The target is an ankyrin repeat protein from Pithovirus LCPAC401.

Target sequence: MKIMYNIRIVSFQLACARGQIEIVKSYIPYITPEEVRSDNNRAFGYACALGGLEMAQLLVKSFNLTKEDVRSGDNFALQKACDNNQIETAKWLVETFDFTKDDICAKNNFMIWAACWTGSILTVKWLVKEFKLTIQDLNRINPRISSFQAACEMGHFKIVKWLAEEFNLIERDDRAIECARTGGYEEIERWLVERFK

Starting nanobody, numbered sequentially along the chain: QVQLQESGGGLVQAGGSLRLSCAVSGINVNGYLMYWYRQAPGKQRELVAIIIDDDYTFYADSAKGRFTISRDNTKNTVYLQMDNLKPEDTAVYYCNAERRGQQYWGQGTQVTVSS

In silico complex, binder last:
């Protein structure tokens, strides 16, 4: 079965996001070093977000992407891998291009906050364990609420439970309860109330 | 279990507007390429719009300037705003989620544009 997709119209960047290795290879001879790096290495960022590890590695190898390229756009590629729960890619980026805890905790711990907001549970667990994030890291406000509160407001119950257990969160957090209520997640709200007794 | 459920279709006069919704459960829309397709009677299914990121979308030529794809990660829902509708937009509209060859499809919602 063949869904009619005009592959000739699909941009190089979309093929990267789709993980279409052979299509991307067919583009490589025609993509300039400047084009592949355009818009803060958007093609690489989408490979990391959705295209899979093999695609990300293909781009690095084929275009000789440097540490500066990989880290461009305020660590756009790593952020996108984390936002999309692409753990293998995120681990590879950190190991290969020397991302540090300072990189992970930048922008007031936005990376863990965004992972909680998006429901990226594998990313949350990995960031916490790999970089030994503390309760202070979890408690940073971004921009209105903490990472834990973001998970509550967005209804990510598995993340809420995991963080609560991992950090032994037992002290009453009225804002977390309010966030669950604001999001309309009664199950989370009830769970928090019972836990914080 | 992954489910994509389209809604918001219906009958509308030419020049009118409709907003389609695709409510998703079982997966996080943020981790997938999200598409709208349409299929008119007797025709092949065709791409309408793609959303990769909140700031990065693609449109078929027939949809450019009239349709807007968006998503709300808080509701795990994808939208297609269709403005200035024409009779040739009459079709069943399908939501699709794709990640590296894995695809999930909705059942479709009928849009009928009368002249």
């Amino acid at each position: 079965m063949k869904i009619m997709y005009n592959i000739r119209i699909v941009s190089f960047q979309l093929a990267c996001a789709r993980g279409q290795i052979e299509i991307v290879k067919s583009y490589i001879p025609y993509i300039t070093p400047e084009e592949v790096r355009s818009d803060n290495n958007r093609a690489f960022g989408y490979a990391c977000a959705l295209g899979g590890l093999e695609m990300a590695q293909l781009l690095v190898k084929s275009f000789n992407l440097t540490k500066e390229d990989v880290r461009s756009g305020d660590n756009f590629a790593l952020q996108k891998a984390c936002d999309n729960n692409q753990i293998e890619t995120a681990k590879w980026l950190v190991e290969t291009f020397d991302f540090t805890k300072d990189d992970i905790c930048a922008k007031n711990n936005f990376m863990i906050w965004a992972a909680c907001w998006t429901g990226s549970i594998l990313t949350v667990k990995w960031l916490v364990k790999e970089f030994k994030l503390t309760i202070q890291d979890l408690n940073r406000i971004n921009p209105r609420i903490s990472s834990f509160q973001a998970a509550c407001e967005m209804g990510h119950f598995k993340i809420v439970k995991w963080l609560a257990e991992e950090f032994n969160l037992i002290e009453r957090d009225d804002r977390a309860i309010e966030c669950a209520r604001t999001g309309g997640y009664e199950e989370i709200e009830r769970w928090l109330v019972e836990r914080f007794k | 279990q992954v489910q994509l459920q389209e809604s918001g279709g219906g009958l509308v006069q030419a020049g009118g507007s409709l907003r389609l919704s695709c409510a998703v459960s079982g997966i996080n829309v943020n981790g997938y390429l999200m598409y709208w397709y349409r299929q008119a009677p007797g025709k092949q299914r065709e791409l309408v719009a793609i959303i990769i990121d909140d700031d990065y979308t693609f449109y078929a030529d027939s949809a450019k300037g009239r349709f807007t794809i968006s998503r709300d990660n808080t509701k795990n829902t994808v939208y297609l705003q269709m403005d200035n509708l024409k009779p040739e937009d009459t079709a069943v509209y399908y939501c699709n989620a794709e990640r590296r060859g894995q695809q999930y499809w909705g059942q479709g919602t009928q849009v009928t544009v009368s002249s």

All structures here are computed, and each mutation's effect is inferred from the modelled interface rather than measured.

In round 1, F58→M/R100→Q is predicted to be neutral. In the nanobody's CDR2, F58 has no consistent partner, whereas methionine lies against the target's V10 and L14. In CDR3, R100 rests on target G51 and hydrogen-bonds to Q86, while glutamine bonds to the backbone of L50 instead. A gain and a loss may cancel, or neither may matter much. The starting nanobody remains the best design so far.

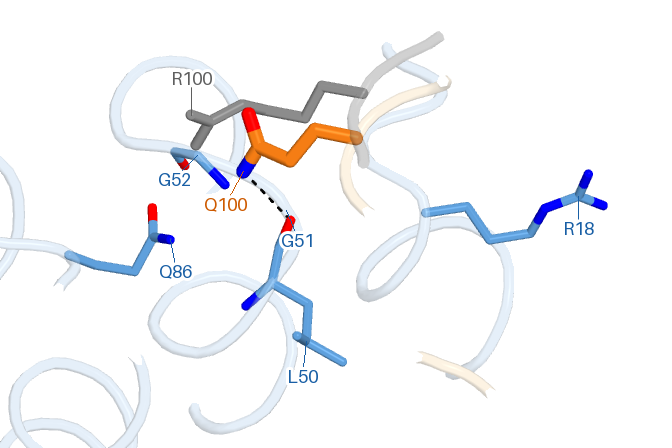
R100→Q near target R18, L50, G51, G52 and Q86, with the old side chain gray, the new one orange and target residues blue. Here and below, any dashes link polar atoms that lie close in one sampled model; the text counts only contacts that most of the models share.

Round 2 introduces Y35→R/D53→G, which is predicted to diminish binding sharply. Y35 in CDR1 hydrogen-bonds to the target's R18, and D53 in CDR2 packs against target Y46 and forms a salt bridge with K80. The variant has no reliable binding pose. Arginine could repel R18, and glycine removes a side chain while loosening the loop, but their effects cannot be separated. Both are discarded.

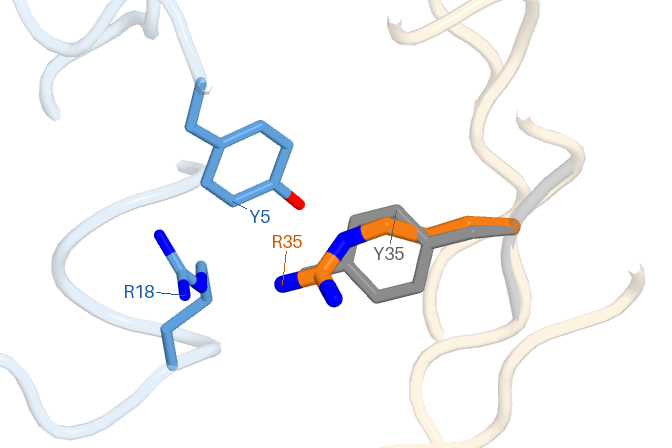
Y35→R, overlaid on the earlier design's pose, with target Y5 and R18.

N28→G, in round 3, is predicted to be neutral and is not kept. This CDR1 asparagine hydrogen-bonds to the backbone of the target's T118. Glycine makes no lasting contact and the nanobody shifts, so the bond appears dispensable in this design.

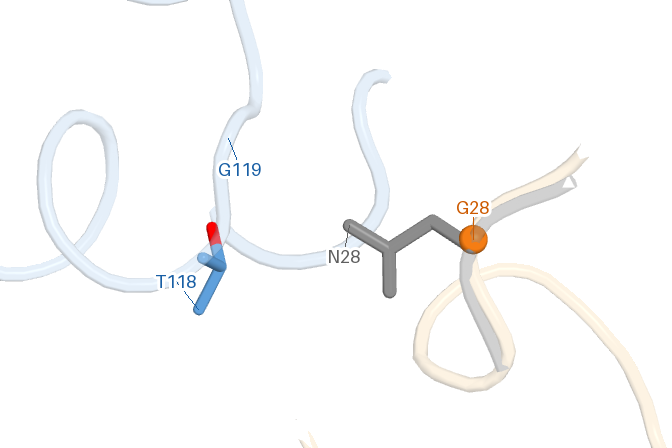
N28→G beside target T118 and G119.

Round 4 tests D53→Y, with no appreciable change in predicted binding. Tyrosine gives up the salt bridge to the target's K80, but packs against Y46, A49, L50 and K80 and hydrogen-bonds to the backbone of G45. The nanobody's D54 gains a salt bridge with target R42 and both bonds to and packs against Y46, while its Y56 loses its packing on Y46. One set of interactions seems to substitute for another, and D53 stays.

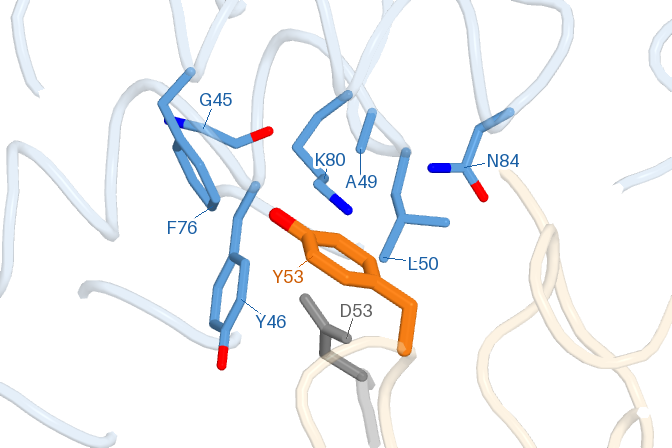
D53→Y among target G45, Y46, A49, L50, F76, K80 and N84.

For Y35→H in round 5, the predicted effect is neutral. Like tyrosine, histidine hydrogen-bonds to the target's R18, suggesting that a smaller polar ring can do the same job. With nothing gained, Y35 is retained.

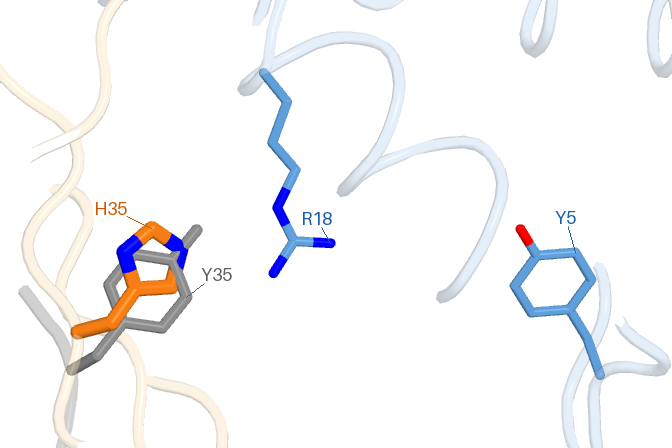
Y35→H with target Y5 and R18.

Round 6 makes the mutation Y56→N, which is predicted to be strongly deleterious. This CDR2 tyrosine hydrogen-bonds to the target's Q13 and packs against R42 and Y46. With asparagine, the complex cannot be modelled with confidence. Asparagine can still form hydrogen bonds, but it probably lacks the reach and broad face needed to cover an arginine and an aromatic ring. Y56 stays.

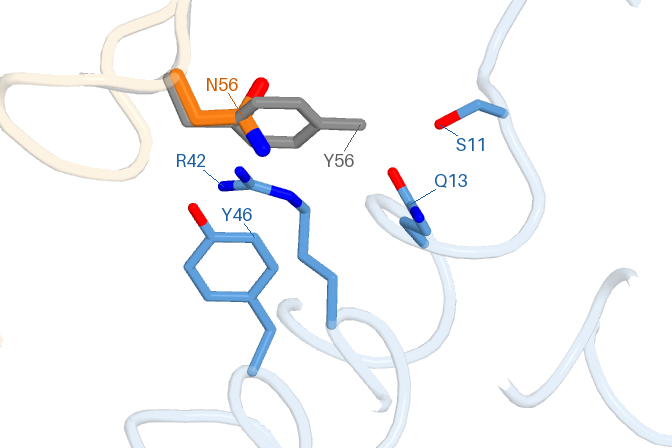
Y56→N, overlaid on the earlier design's pose, with target S11, Q13, R42 and Y46.

In round 7, Y32→H/D53→V is predicted to diminish binding. Y32 in CDR1 only grazes the target's L50, and valine at 53 cannot pair with target K80. The variant's placement is uncertain. Since D53→Y gives up the same salt bridge at no net cost, valine may lack compensating contacts, or Y32 may help shape its loop. Neither mutation is kept.

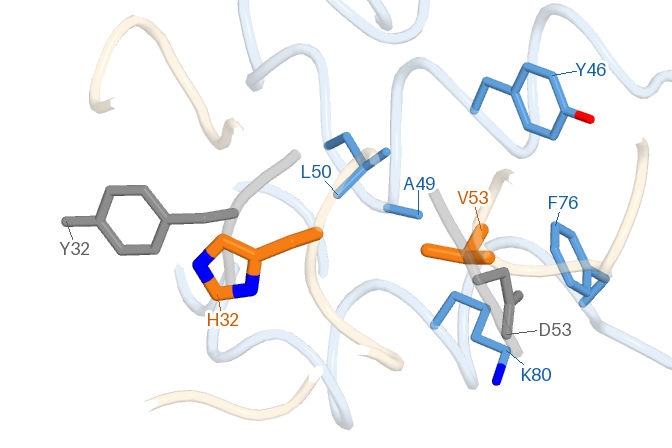
D53→V and Y32→H near target Y46, A49, L50, F76 and K80.

A large drop in binding is predicted for I52→W/D53→W in round 8. Both original CDR2 residues lie against the target's Y46, and the variant finds no dependable pose. Position 53 accommodates tyrosine, but adjacent tryptophans may be too bulky for this helical surface. The pair is set aside.

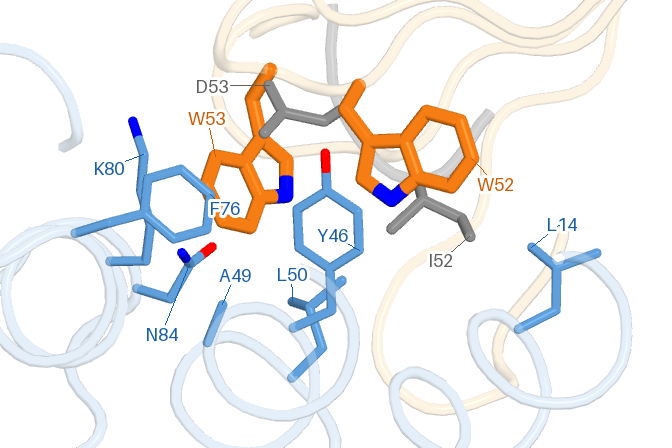
I52→W and D53→W with target L14, Y46, A49, L50, F76, K80 and N84.

Round 9 tries L33→Q, and the mutation is predicted to be highly deleterious. This CDR1 leucine nestles against the target's A17, R18 and L50, whereas the glutamine variant has no well-defined pose. The site offers mostly hydrocarbon, including the stem of R18, so burying a polar amide there is probably costly. Glutamine is rejected.

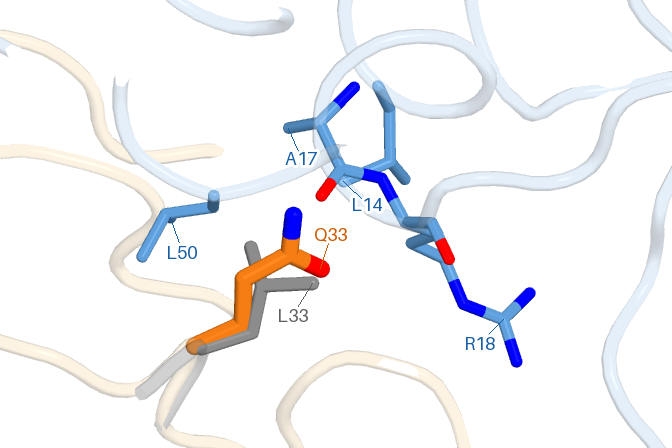
L33→Q, overlaid on the earlier design's pose, with target L14, A17, R18 and L50.

E98→L/R100→V, in round 10, is predicted to diminish binding greatly. E98 in CDR3 packs against the target's R18 and forms a salt bridge with it, while R100 reaches target G51 and Q86. Neither hydrophobic replacement can supply the polar interactions, and no trustworthy pose emerges. The tolerance of R100→Q in round 1 casts suspicion on the loss of E98, though this is not isolated. The starting nanobody is still the best design so far.

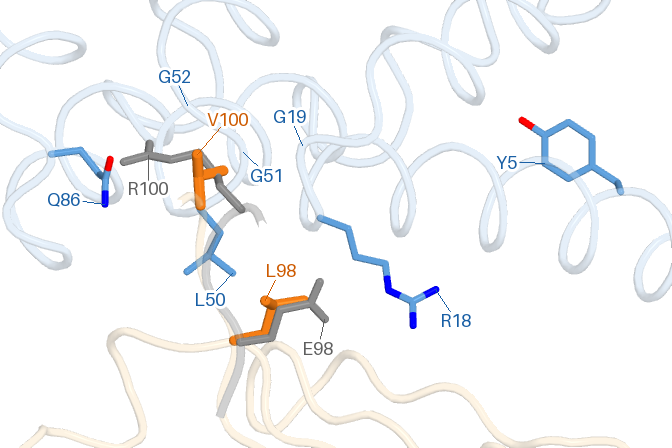
E98→L and R100→V with target Y5, R18, G19, L50, G51, G52 and Q86.

Round 11 brings N30→H/G31→M, which is predicted to boost binding substantially. The original CDR1 residues only brush the target, N30 near L50, D83, N84 and T118, and G31 near L50 and N84. Histidine now packs against target T118, and methionine against N84 and S120. The larger side chains plausibly fill unused space, outweighing the loss of the bond from nanobody R100 to target Q86. The credit belongs to the pair, and both are carried forward.

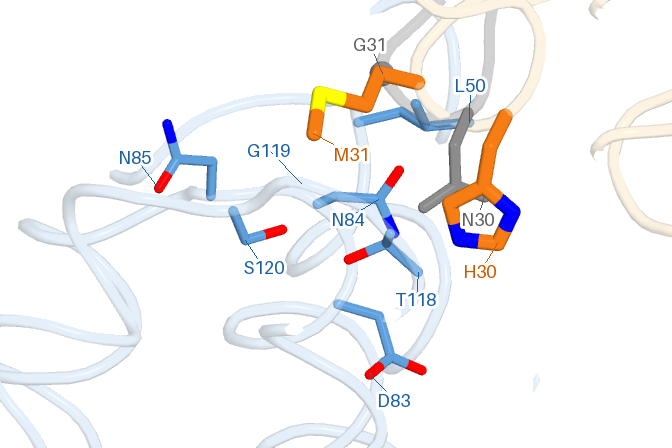
N30→H and G31→M with target L50, D83, N84, N85, T118, G119 and S120.

In round 12, L33→I/R99→Q is predicted to be beneficial. Isoleucine keeps the hydrophobic packing on the target's A17 and R18 but not L50. In CDR3, R99 hydrogen-bonds to the backbone of target N84, whereas glutamine has no stable partner. Elsewhere, nanobody D55 gains a salt bridge with target R42, and nanobody R100 bonds to Q86 and the backbone of L50. The mutated residues themselves lose contacts, so the benefit may come from a better fit around them. This becomes the best design so far.

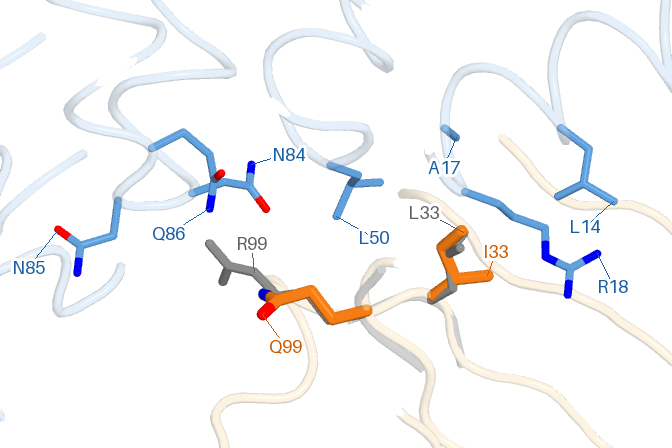
L33→I and R99→Q with target L14, A17, R18, L50, N84, N85 and Q86.

Round 13 tests R100→P/G101→P, predicted to be severely deleterious. R100 lies across the target's G51 and G52 and hydrogen-bonds to Q86 and the L50 backbone, while proline only packs against R18. At 101, glycine's faint contact with target R18 gives way to no regular contact. Besides removing hydrogen bonds, consecutive prolines may force CDR3 into an unsuitable shape. Both are dropped.

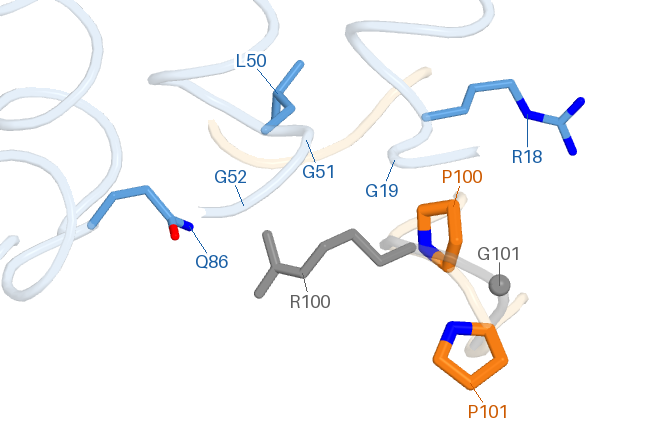
R100→P and G101→P near target R18, G19, L50, G51, G52 and Q86.

F58→I, in round 14, is predicted to boost binding. Phenylalanine by now rests on the target's V10, and isoleucine contacts both V10 and L14. The gain comes even though nanobody D55 loses its salt bridge with target R42 and nanobody Y56 releases target Q13. A compact aliphatic side chain seems to suit this hydrophobic patch. Methionine reaches the same patch in round 1, but in another background and alongside a second mutation. I58 joins the best design so far.

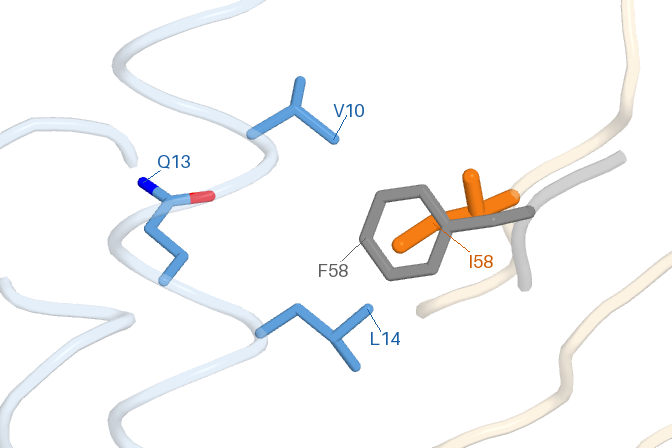
F58→I with target V10, Q13 and L14.

In round 15, H30→Q/I52→D is predicted to diminish binding markedly. H30 packs against the target's T118 and hydrogen-bonds to the backbone of D83, while I52 sits against target L14 and Y46. The variant cannot be placed reliably. A charge on that hydrophobic surface is a likely cause, although losing the histidine ring may contribute. Neither mutation is adopted.

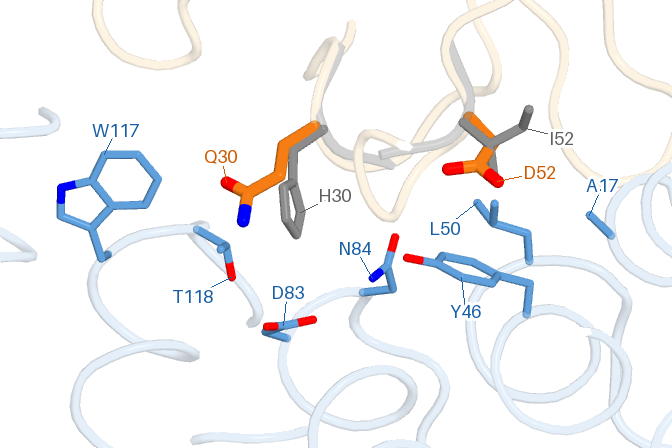
I52→D and H30→Q, overlaid on the earlier design's pose, with target A17, Y46, L50, D83, N84, W117 and T118.

The predicted effect of M31→E/G101→S in round 16 is deleterious. Methionine now spreads over the target's N84, N85, T118 and S120, whereas glutamate packs only against N84. Serine at 101 loses glycine's glancing contact with target R18. The backbone of nanobody H30 gains a hydrogen bond to target N84, but nanobody N28 and I58 lose their contacts with T118 and L14, respectively. Reduced packing at 31 could explain the result, though serine may also restrict CDR3. The pair is not kept.

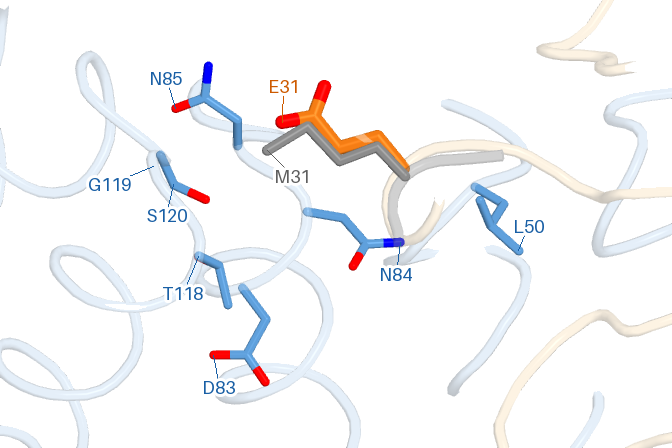
M31→E among target L50, D83, N84, N85, T118, G119 and S120.

Round 17 introduces I33→R/D53→P, predicted to be strongly deleterious. I33 packs against the target's A17 and R18, while D53 packs against and hydrogen-bonds to target Y46 and pairs with K80. No convincing pose is found for the variant. Arginine would put a positive charge beside R18, and proline could distort CDR2 as well as removing its polar contacts at this position. Both are discarded.

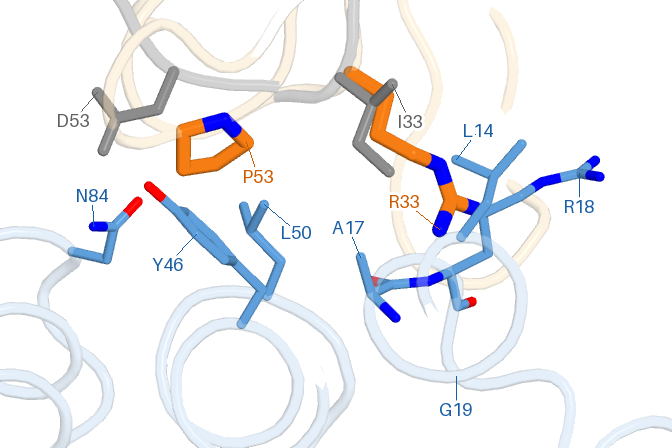
I33→R and D53→P, overlaid on the earlier design's pose, with target L14, A17, R18, G19, Y46, L50 and N84.

The best design overall comes from round 14 and carries N30→H/G31→M/L33→I/F58→I/R99→Q. Its interface is modelled with confidence, and it is predicted to bind far better than the starting nanobody.

Final sequence: QVQLQESGGGLVQAGGSLRLSCAVSGINVHMYIMYWYRQAPGKQRELVAIIIDDDYTIYADSAKGRFTISRDNTKNTVYLQMDNLKPEDTAVYYCNAEQRGQQYWGQGTQVTVSS

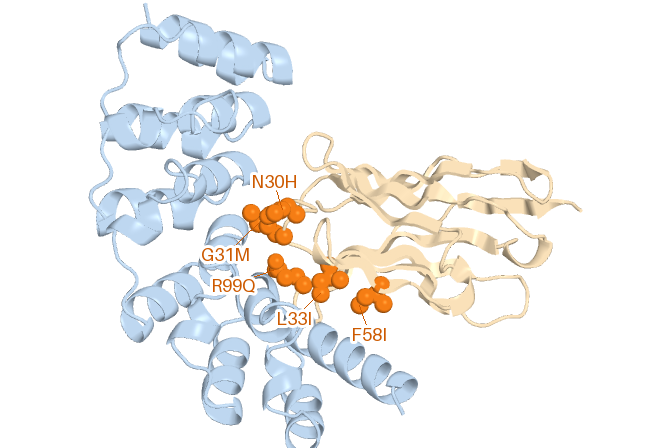
The final complex, with the target pale blue, the nanobody pale orange and side chains that differ from the start shown as orange spheres.

Against this target, the predictions favor close packing by all three CDRs, supported by well-placed polar groups. In CDR1, they favor H30 and M31 together, covering the target's surface from D83 to N85 and around T118 and S120, and leucine or isoleucine at 33 against target A17 and R18. In CDR2, they favor the aromatic Y56 over target R42 and Y46, isoleucine at 52 against L14 and Y46, and isoleucine at 58 on V10 and L14. Framework T74 also rests on target W117 and M154, but its importance is untested.

The target's R18 is best met by a hydrogen-bonding ring at nanobody position 35, tyrosine or histidine, and probably by the negative charge of E98. A long polar side chain at 100 suits the target's L50 backbone and Q86. Position 53 accepts aspartate or tyrosine beside target Y46 and K80, and the hydrogen bond from nanobody N28 appears optional.

The clearest things to avoid are a polar residue at 33 and a small one in place of Y56. Paired mutations also argue, less decisively, against positive charge facing the target's R18, acidic residues at 31 or 52, adjacent tryptophans at 52 and 53, and prolines at 53, 100 or 101.